Our target was Cmr5 from an Oscillospiraceae bacterium, a protein associated with type III-B CRISPR systems. The site was a mostly helical surface with adjoining loops, where aromatic and aliphatic side chains lay among charged ones.

Here is the target's sequence: MYSDSDIKIAGSKPSRDIEKRREKTAAPNVPNKEKTENAKALGKRVALEFIRDSKDSSFPDENEDFEMAAQRRLLLSFTATVGFEQFCPDDTLCGIAQKSFIDTVKKEDNGLYKASSDTGAFSFYYLAYRRGSEIDRRIGQTFAMLCSHDGDPVYQELGEALYCWFLSVVKKAATELNLK

And here is the starting design, a helical minibinder of 67 residues: MDALEKLEEALKNFDPDKVDEQVEVLLEFLKEVGLEKYKESVKKAAKLGAQELKFFAFAILKIAENQ

Here is the predicted structure of the unmutated complex.
């Protein structure tokens, strides 16, 4: 049973006026300082998860598997970008989240920032993304191609899994921050 | 030791010469956390090599942590 403790009597008191005042203080059509700060927090949270993943997936005791590690970082950076686009309520908040993400990565791990700033890889992922259907699968196919394993179903599923996972990270954070 | 801690420990101690044992650890993990849709890809990754298996296992760990 849902309890609406903020509603006194079933819509009796000028519910329209009360809703107007509450919505006006939280309305998305005017600059909302809380939403702006939450968009900054979204970008920062996602950046910290991105940085953590980069460190966790390092292979310091091997000749590095540079291609898979490098392509993982690029895919996750791309996924953050489209995640902000999907889960932010408007382009202004999306831009704030994106800037906060970039600034945080650059500040906390400049090497990762440079490694994840490949406009060529982003162009390939955006081509897959813009197809509008079977995006998850097409992103995975692009990941495999960029890893030099074009058509390899294991690399394709890995790319798809990474995309879906990190997209869900952005979605969960946006939800917790009342942006979605 | 819960499932996430078991997999984290297994990945920390990853041995490229014991792929078969480590595949079984990962397959049991998938069952415990409801990620059995990755079962066939895990088996195929192990046949490609130890590094592919390890990289896939890290992705699976992250997915499970985010559930």
């Amino acid at each position: 049973m849902y309890s609406d403790s903020d509603i006194k009597i079933a819509g009796s008191k000028p519910s329209r006026d009360i809703e107007k005042r509450r919505e006006k203080t939280a309305a998305p059509n005017v600059p909302n300082k809380e939403k702006t700060e939450n968009a900054k927090a979204l970008g920062k949270r996602v950046a910290l998860e991105f940085i953590r993943d980069s460190k966790d997936s390092s292979f310091p005791d091997e000749n590095e598997d540079f291609e898979m590690a490098a392509q993982r970082r690029l895919l996750l950076s791309f996924t953050a970008t489209v995640g902000f686009e999907q889960f932010c309520p408007d382009d202004t908040l999306c831009g704030i989240a994106q800037k906060s993400f970039i600034d945080t990565v650059k500040k906390e791990d400049n090497g990762l920032y440079k490694a994840s700033s490949d406009t060529g890889a982003f162009s390939f992922y955006y081509l897959a993304y813009r197809r509008g259907s079977e995006i998850d699968r097409r992103i995975g196919q692009t990941f495999a191609m960029l890893c030099s394993h074009d058509g390899d179903p294991v690399y394709q599923e890995l790319g798809e899994a990474l995309y879906c996972w990190f997209l869900s990270v952005v979605k969960k954070a946006a939800t917790e921050l009342n942006l979605k | 030791m819960d499932a996430l801690e078991k997999l984290e420990e297994a990945l920390k101690n990853f041995d490229p010469d014991k792929v078969d044992e480590q595949v079984e650890v990962l397959l049991e993990f998938l069952k415990e956390v409801g990620l059995e849709k990755y079962k066939e890809s895990v088996k195929k990754a192990a046949k490609l090599g130890a590094q592919e298996l390890k990289f896939f296992a890290f992705a699976i760990l992250k997915i499970a942590e985010n559930q």

Every structure and every effect on binding that I'll describe was computed, and none was measured.

The binder met the target with its third and fourth helices. Helix 3 lay against the target's V154, Y155, E157 and A161, while helix 4 stretched from the target's F59 and M68 across to W165 and V169. Each trial mutated the best binder so far, which I'll call the incumbent, and was judged against it.

The first trial combined L to E at position 48, in helix 3, with K to F at position 62, in helix 4. L48 had rested against the target's V154 and Y155, and K62 had formed a salt bridge with the target's D56, plus packing and a backbone hydrogen bond with W165. Predicted binding was far weaker. The variant could not be placed reliably on the target, so there were no new contacts to read. Putting a charge on a hydrophobic patch and removing a salt bridge were both plausible costs.

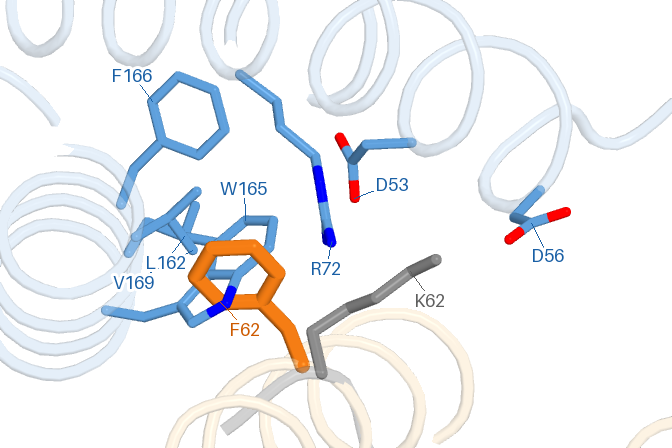
K to F at position 62, with the variant overlaid on the earlier pose, showing the old side chain in gray, the new in orange, and target residues including D53, D56 and W165 in blue. Each close-up shows one of several predicted models, with close polar atoms joined by dashes; a bond that most other predictions lack is treated as absent in the text.

Trial 2 made two mutations in helix 4, Q to N at position 51 and K to R at position 62. Q51 had only grazed the target's E62, while K62 had its contacts with D56 and W165. This design ranked far better and became the incumbent. N51 settled against the target's F59 and F66. R62 stayed on W165 and bridged to both D53 and D56, despite the target's positive R52 nearby. The binder's E65 also gained a salt bridge with R52, though it came near the target's negative E49. Arginine's broad charged group probably suited the two aspartates, but neither mutation could be credited alone.

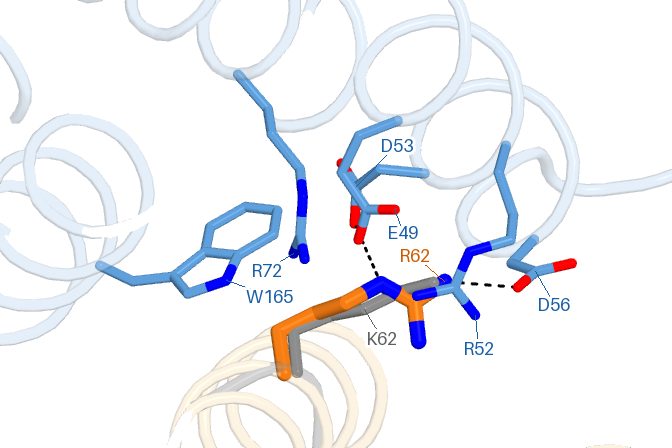
K to R at position 62, with target residues including R52, D53, D56 and W165.

Next came F to S at position 58, in helix 4, where the ring had lain against the target's D56 and S57. Predicted affinity hardly moved, and the incumbent stayed. The serine made a hydrogen bond to the target's R72, and the binder's F55 picked up the target's L158, which may have offset the lost packing.

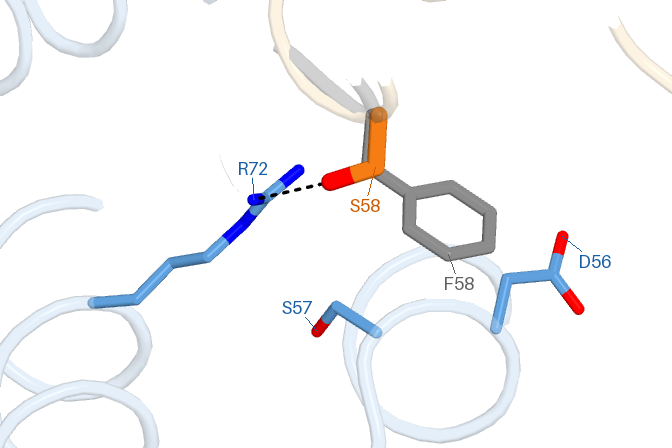
F to S at position 58, with the target's D56, S57 and R72.

Trial 4 was N to E at position 51, replacing the asparagine that touched the target's F59 and F66. It ranked far worse. The glutamate still reached F66 but lost F59 and sat near the target's D61, and the binder's E52 stopped packing against Y155. The likely trouble was a negative charge beside an aspartate, where a neutral amide had fitted.

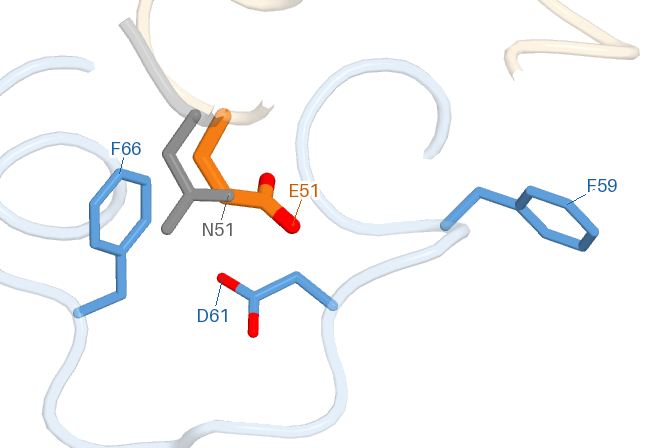
N to E at position 51, with the target's F59, D61 and F66.

In trial 5 the mutation was R to P at position 62, where arginine had engaged the target's D53, D56 and W165. Predicted affinity was much lower, and no dependable bound arrangement emerged. Proline offered no charge for the aspartates and no backbone amide hydrogen for the helix, so it probably harmed both the contacts and their scaffold.

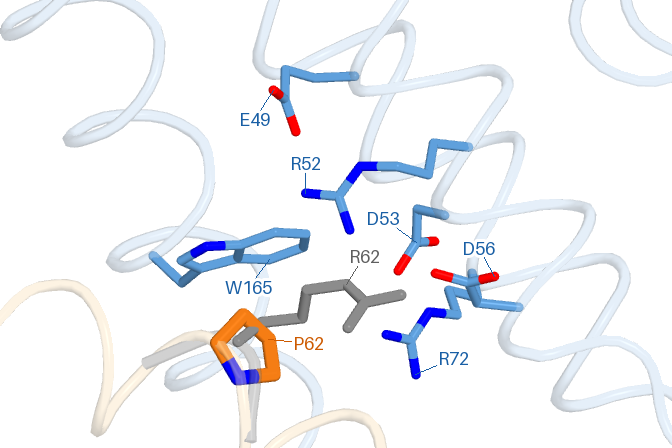
R to P at position 62, with target residues including D53, D56 and W165.

Trial 6 paired I to K at position 63 with E to I at position 65, near the end of helix 4. I63 had leaned on the target's W165, and E65 had made the salt bridge with R52. The pair ranked far below the incumbent, and its position on the target was uncertain. Trading a hydrophobic contact for a charge could have hurt, as could losing the bridge, and the trial did not separate them.

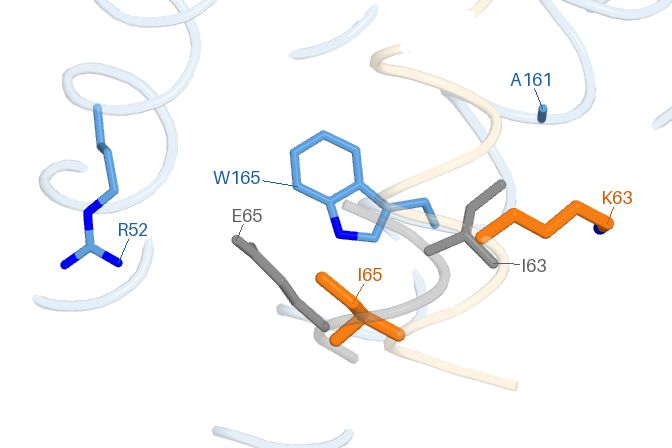
I to K at position 63 and E to I at position 65, with the target's R52, A161 and W165.

Then came E to W at position 52, early in helix 4. The glutamate had both touched and hydrogen-bonded to the target's Y155. Binding was predicted to be much weaker. Tryptophan contacted the target's M68 and Y155, but the hydrogen bond was gone, and the binder's K54, F56 and A59 lost their packing against F59, E157 and L162, respectively. It looked as though the bulky ring had disturbed the seating of the helix.

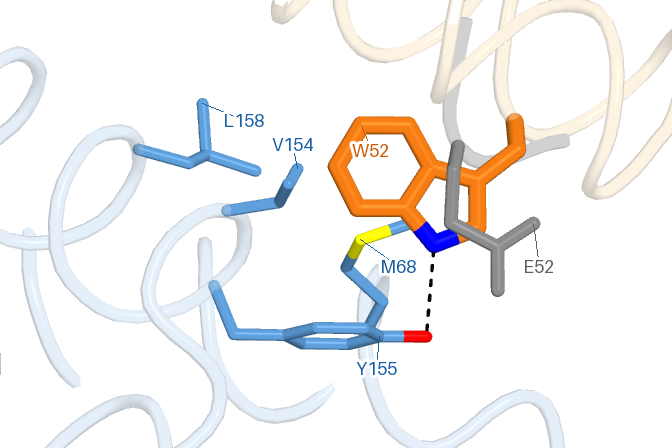
E to W at position 52, with the target's M68, V154, Y155 and L158.

Trial 8 took us to the loop at the binder's N terminus, with D to S at position 2. The aspartate had made no lasting contact with the target. The variant ranked better and took over as incumbent. The serine made no lasting contact either, and the binder's F55 lost its packing against the target's F59, so the contacts did not explain the gain.

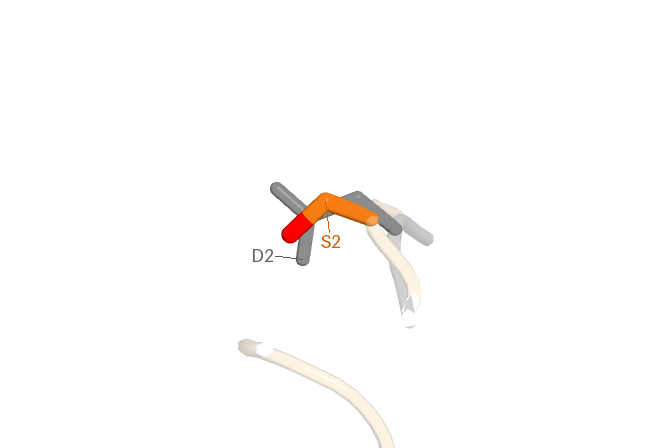
D to S at position 2, with no target residue near enough to be drawn.

Back in helix 4, trial 9 was F to M at position 55. The phenylalanine had sat against the target's S57, M68 and A69, with a backbone hydrogen bond to R72. Predicted binding was stronger, and this mutation was carried forward. Methionine kept those contacts and added packing against the target's F59, F66 and R72. A flexible hydrophobic chain probably followed the contours of this pocket better than a rigid ring.

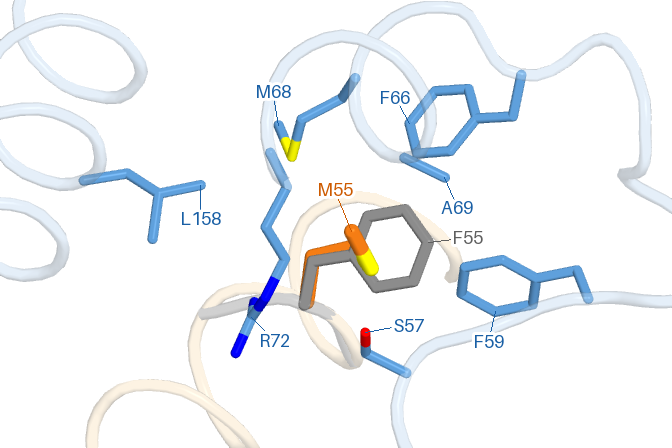
F to M at position 55, with target residues including F59, F66, M68, A69 and R72.

Trial 10 repeated F to S at position 58 on the new incumbent, where the ring still touched the target's D56 and S57. The ranking was about the same, so F58 remained. Serine again hydrogen-bonded to the target's R72, while the binder's M55 lost touch with S57, perhaps a roughly even exchange.

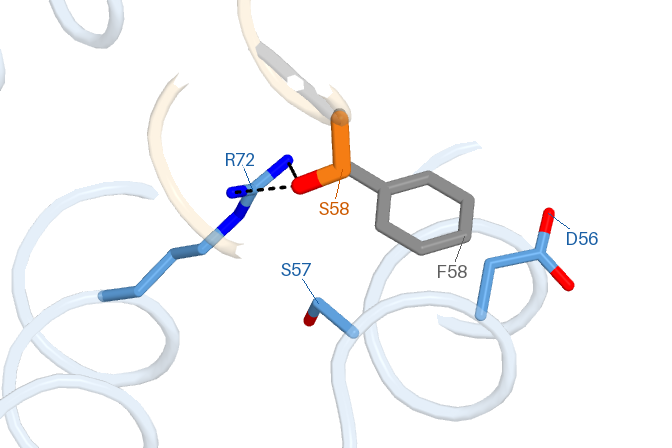
F to S at position 58, beside the target's D56, S57 and R72.

Trial 11 joined K to Q at position 54 with R to K at position 62, both in helix 4. K54 had lain on the target's F59, and R62 had bridged D53 and D56 while resting on W165. The result was a far lower predicted affinity. Q54 kept the contact with F59. K62 touched D53, D56 and W165 and regained its backbone hydrogen bond, but formed a salt bridge only with D56. Together with trial 2, this suggested that arginine's bridge to D53 mattered, although a second mutation was present both times.

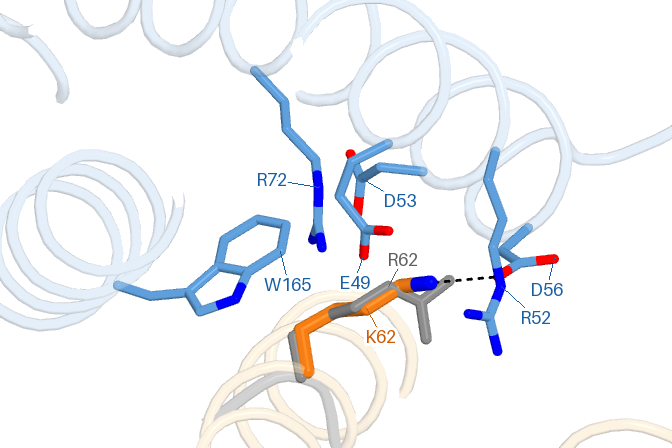
R to K at position 62, with target residues including R52, D53, D56 and W165.

In trial 12 we had I to V at position 60 and A to G at position 64, two helix 4 residues without persistent target contacts. Predicted binding was essentially unchanged, and neither was kept. The replacements also stayed clear of the target, which may be why trimming these side chains was tolerated, even with glycine's tendency to loosen a helix.

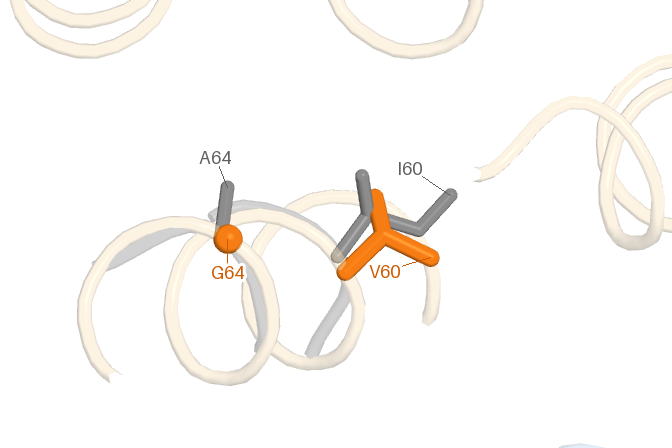
I to V at position 60 and A to G at position 64, with no target residue close enough to show.

Trial 13 was E to K at position 8, in helix 1, where the glutamate had no regular partner on the target. It ranked about level with the incumbent, which stayed. The lysine found no partner either, so the charge reversal was presumably too remote to matter.

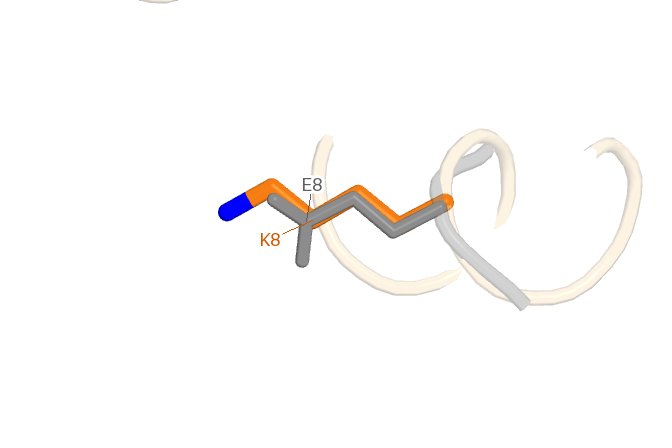
E to K at position 8, with no target residue within drawing range.

Trial 14 took I to V at position 60 by itself, at a residue lying off the interface. Predicted affinity held about steady, and I60 was retained. Valine likewise made no stable target contact, in keeping with trial 12.

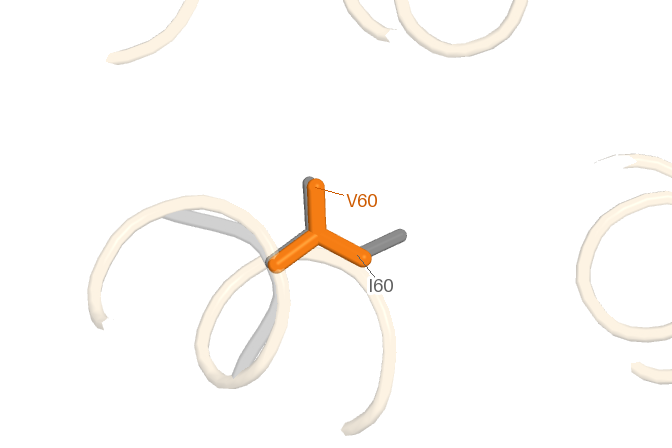
I to V at position 60, with no target residue near enough to appear.

Trial 15 combined F to S at position 58 with I to V at position 60. Of the old residues, only F58 had consistently touched the target, at D56 and S57. There was little change in rank, and the incumbent stood. S58 found the target's R72 again, the binder's M55 lost S57, and V60 stayed off the interface. Two mutations that were neutral apart were also neutral together.

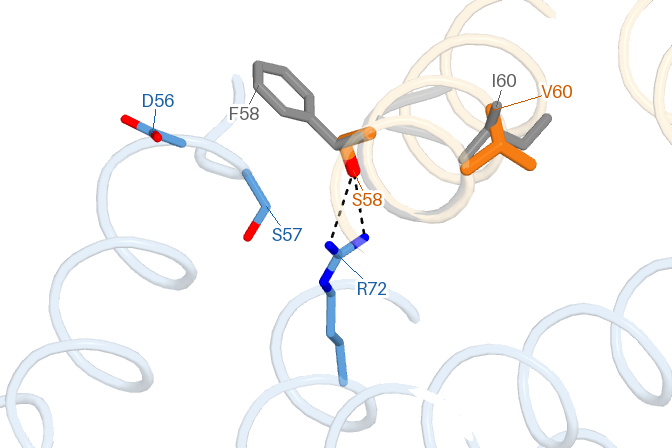
F to S at position 58 and I to V at position 60, with the target's D56, S57 and R72.

So the best design was the one from trial 9, carrying D to S at position 2, Q to N at position 51, F to M at position 55 and K to R at position 62. It ranked far better than the start, and its interface was modelled with confidence.

Here is its sequence: MSALEKLEEALKNFDPDKVDEQVEVLLEFLKEVGLEKYKESVKKAAKLGANELKMFAFAILRIAENQ

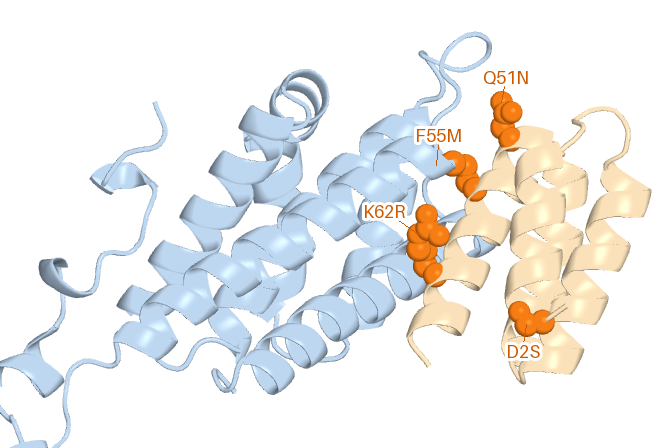
The whole final complex, with the target in pale blue, the binder in pale orange and the side chains that differ from the start as orange spheres.

What, then, did this target want from a binder? The predictions favored an interface carried mainly by helix 4, with arginine at position 62 facing the target's D53, D56 and W165, and methionine at 55 among the target's F59, F66 and M68. They favored a neutral amide at 51 and a hydrogen-bonding glutamate at 52 for the target's Y155. They also supported keeping a hydrophobic residue at 63 and an acid at 65, though those were tested only together. The binder's Y38, L48, F56 and A59 covered the target's stretch from V154 to L162, but none was tested alone. Position 58 accepted either a ring or a serine, and the mutations at 8, 60 and 64 mattered little. What the predictions argued against was an acid at 51, a bulky ring at 52, proline at 62, and the paired mutations that put a charge at 48 or 63 while giving up a salt bridge.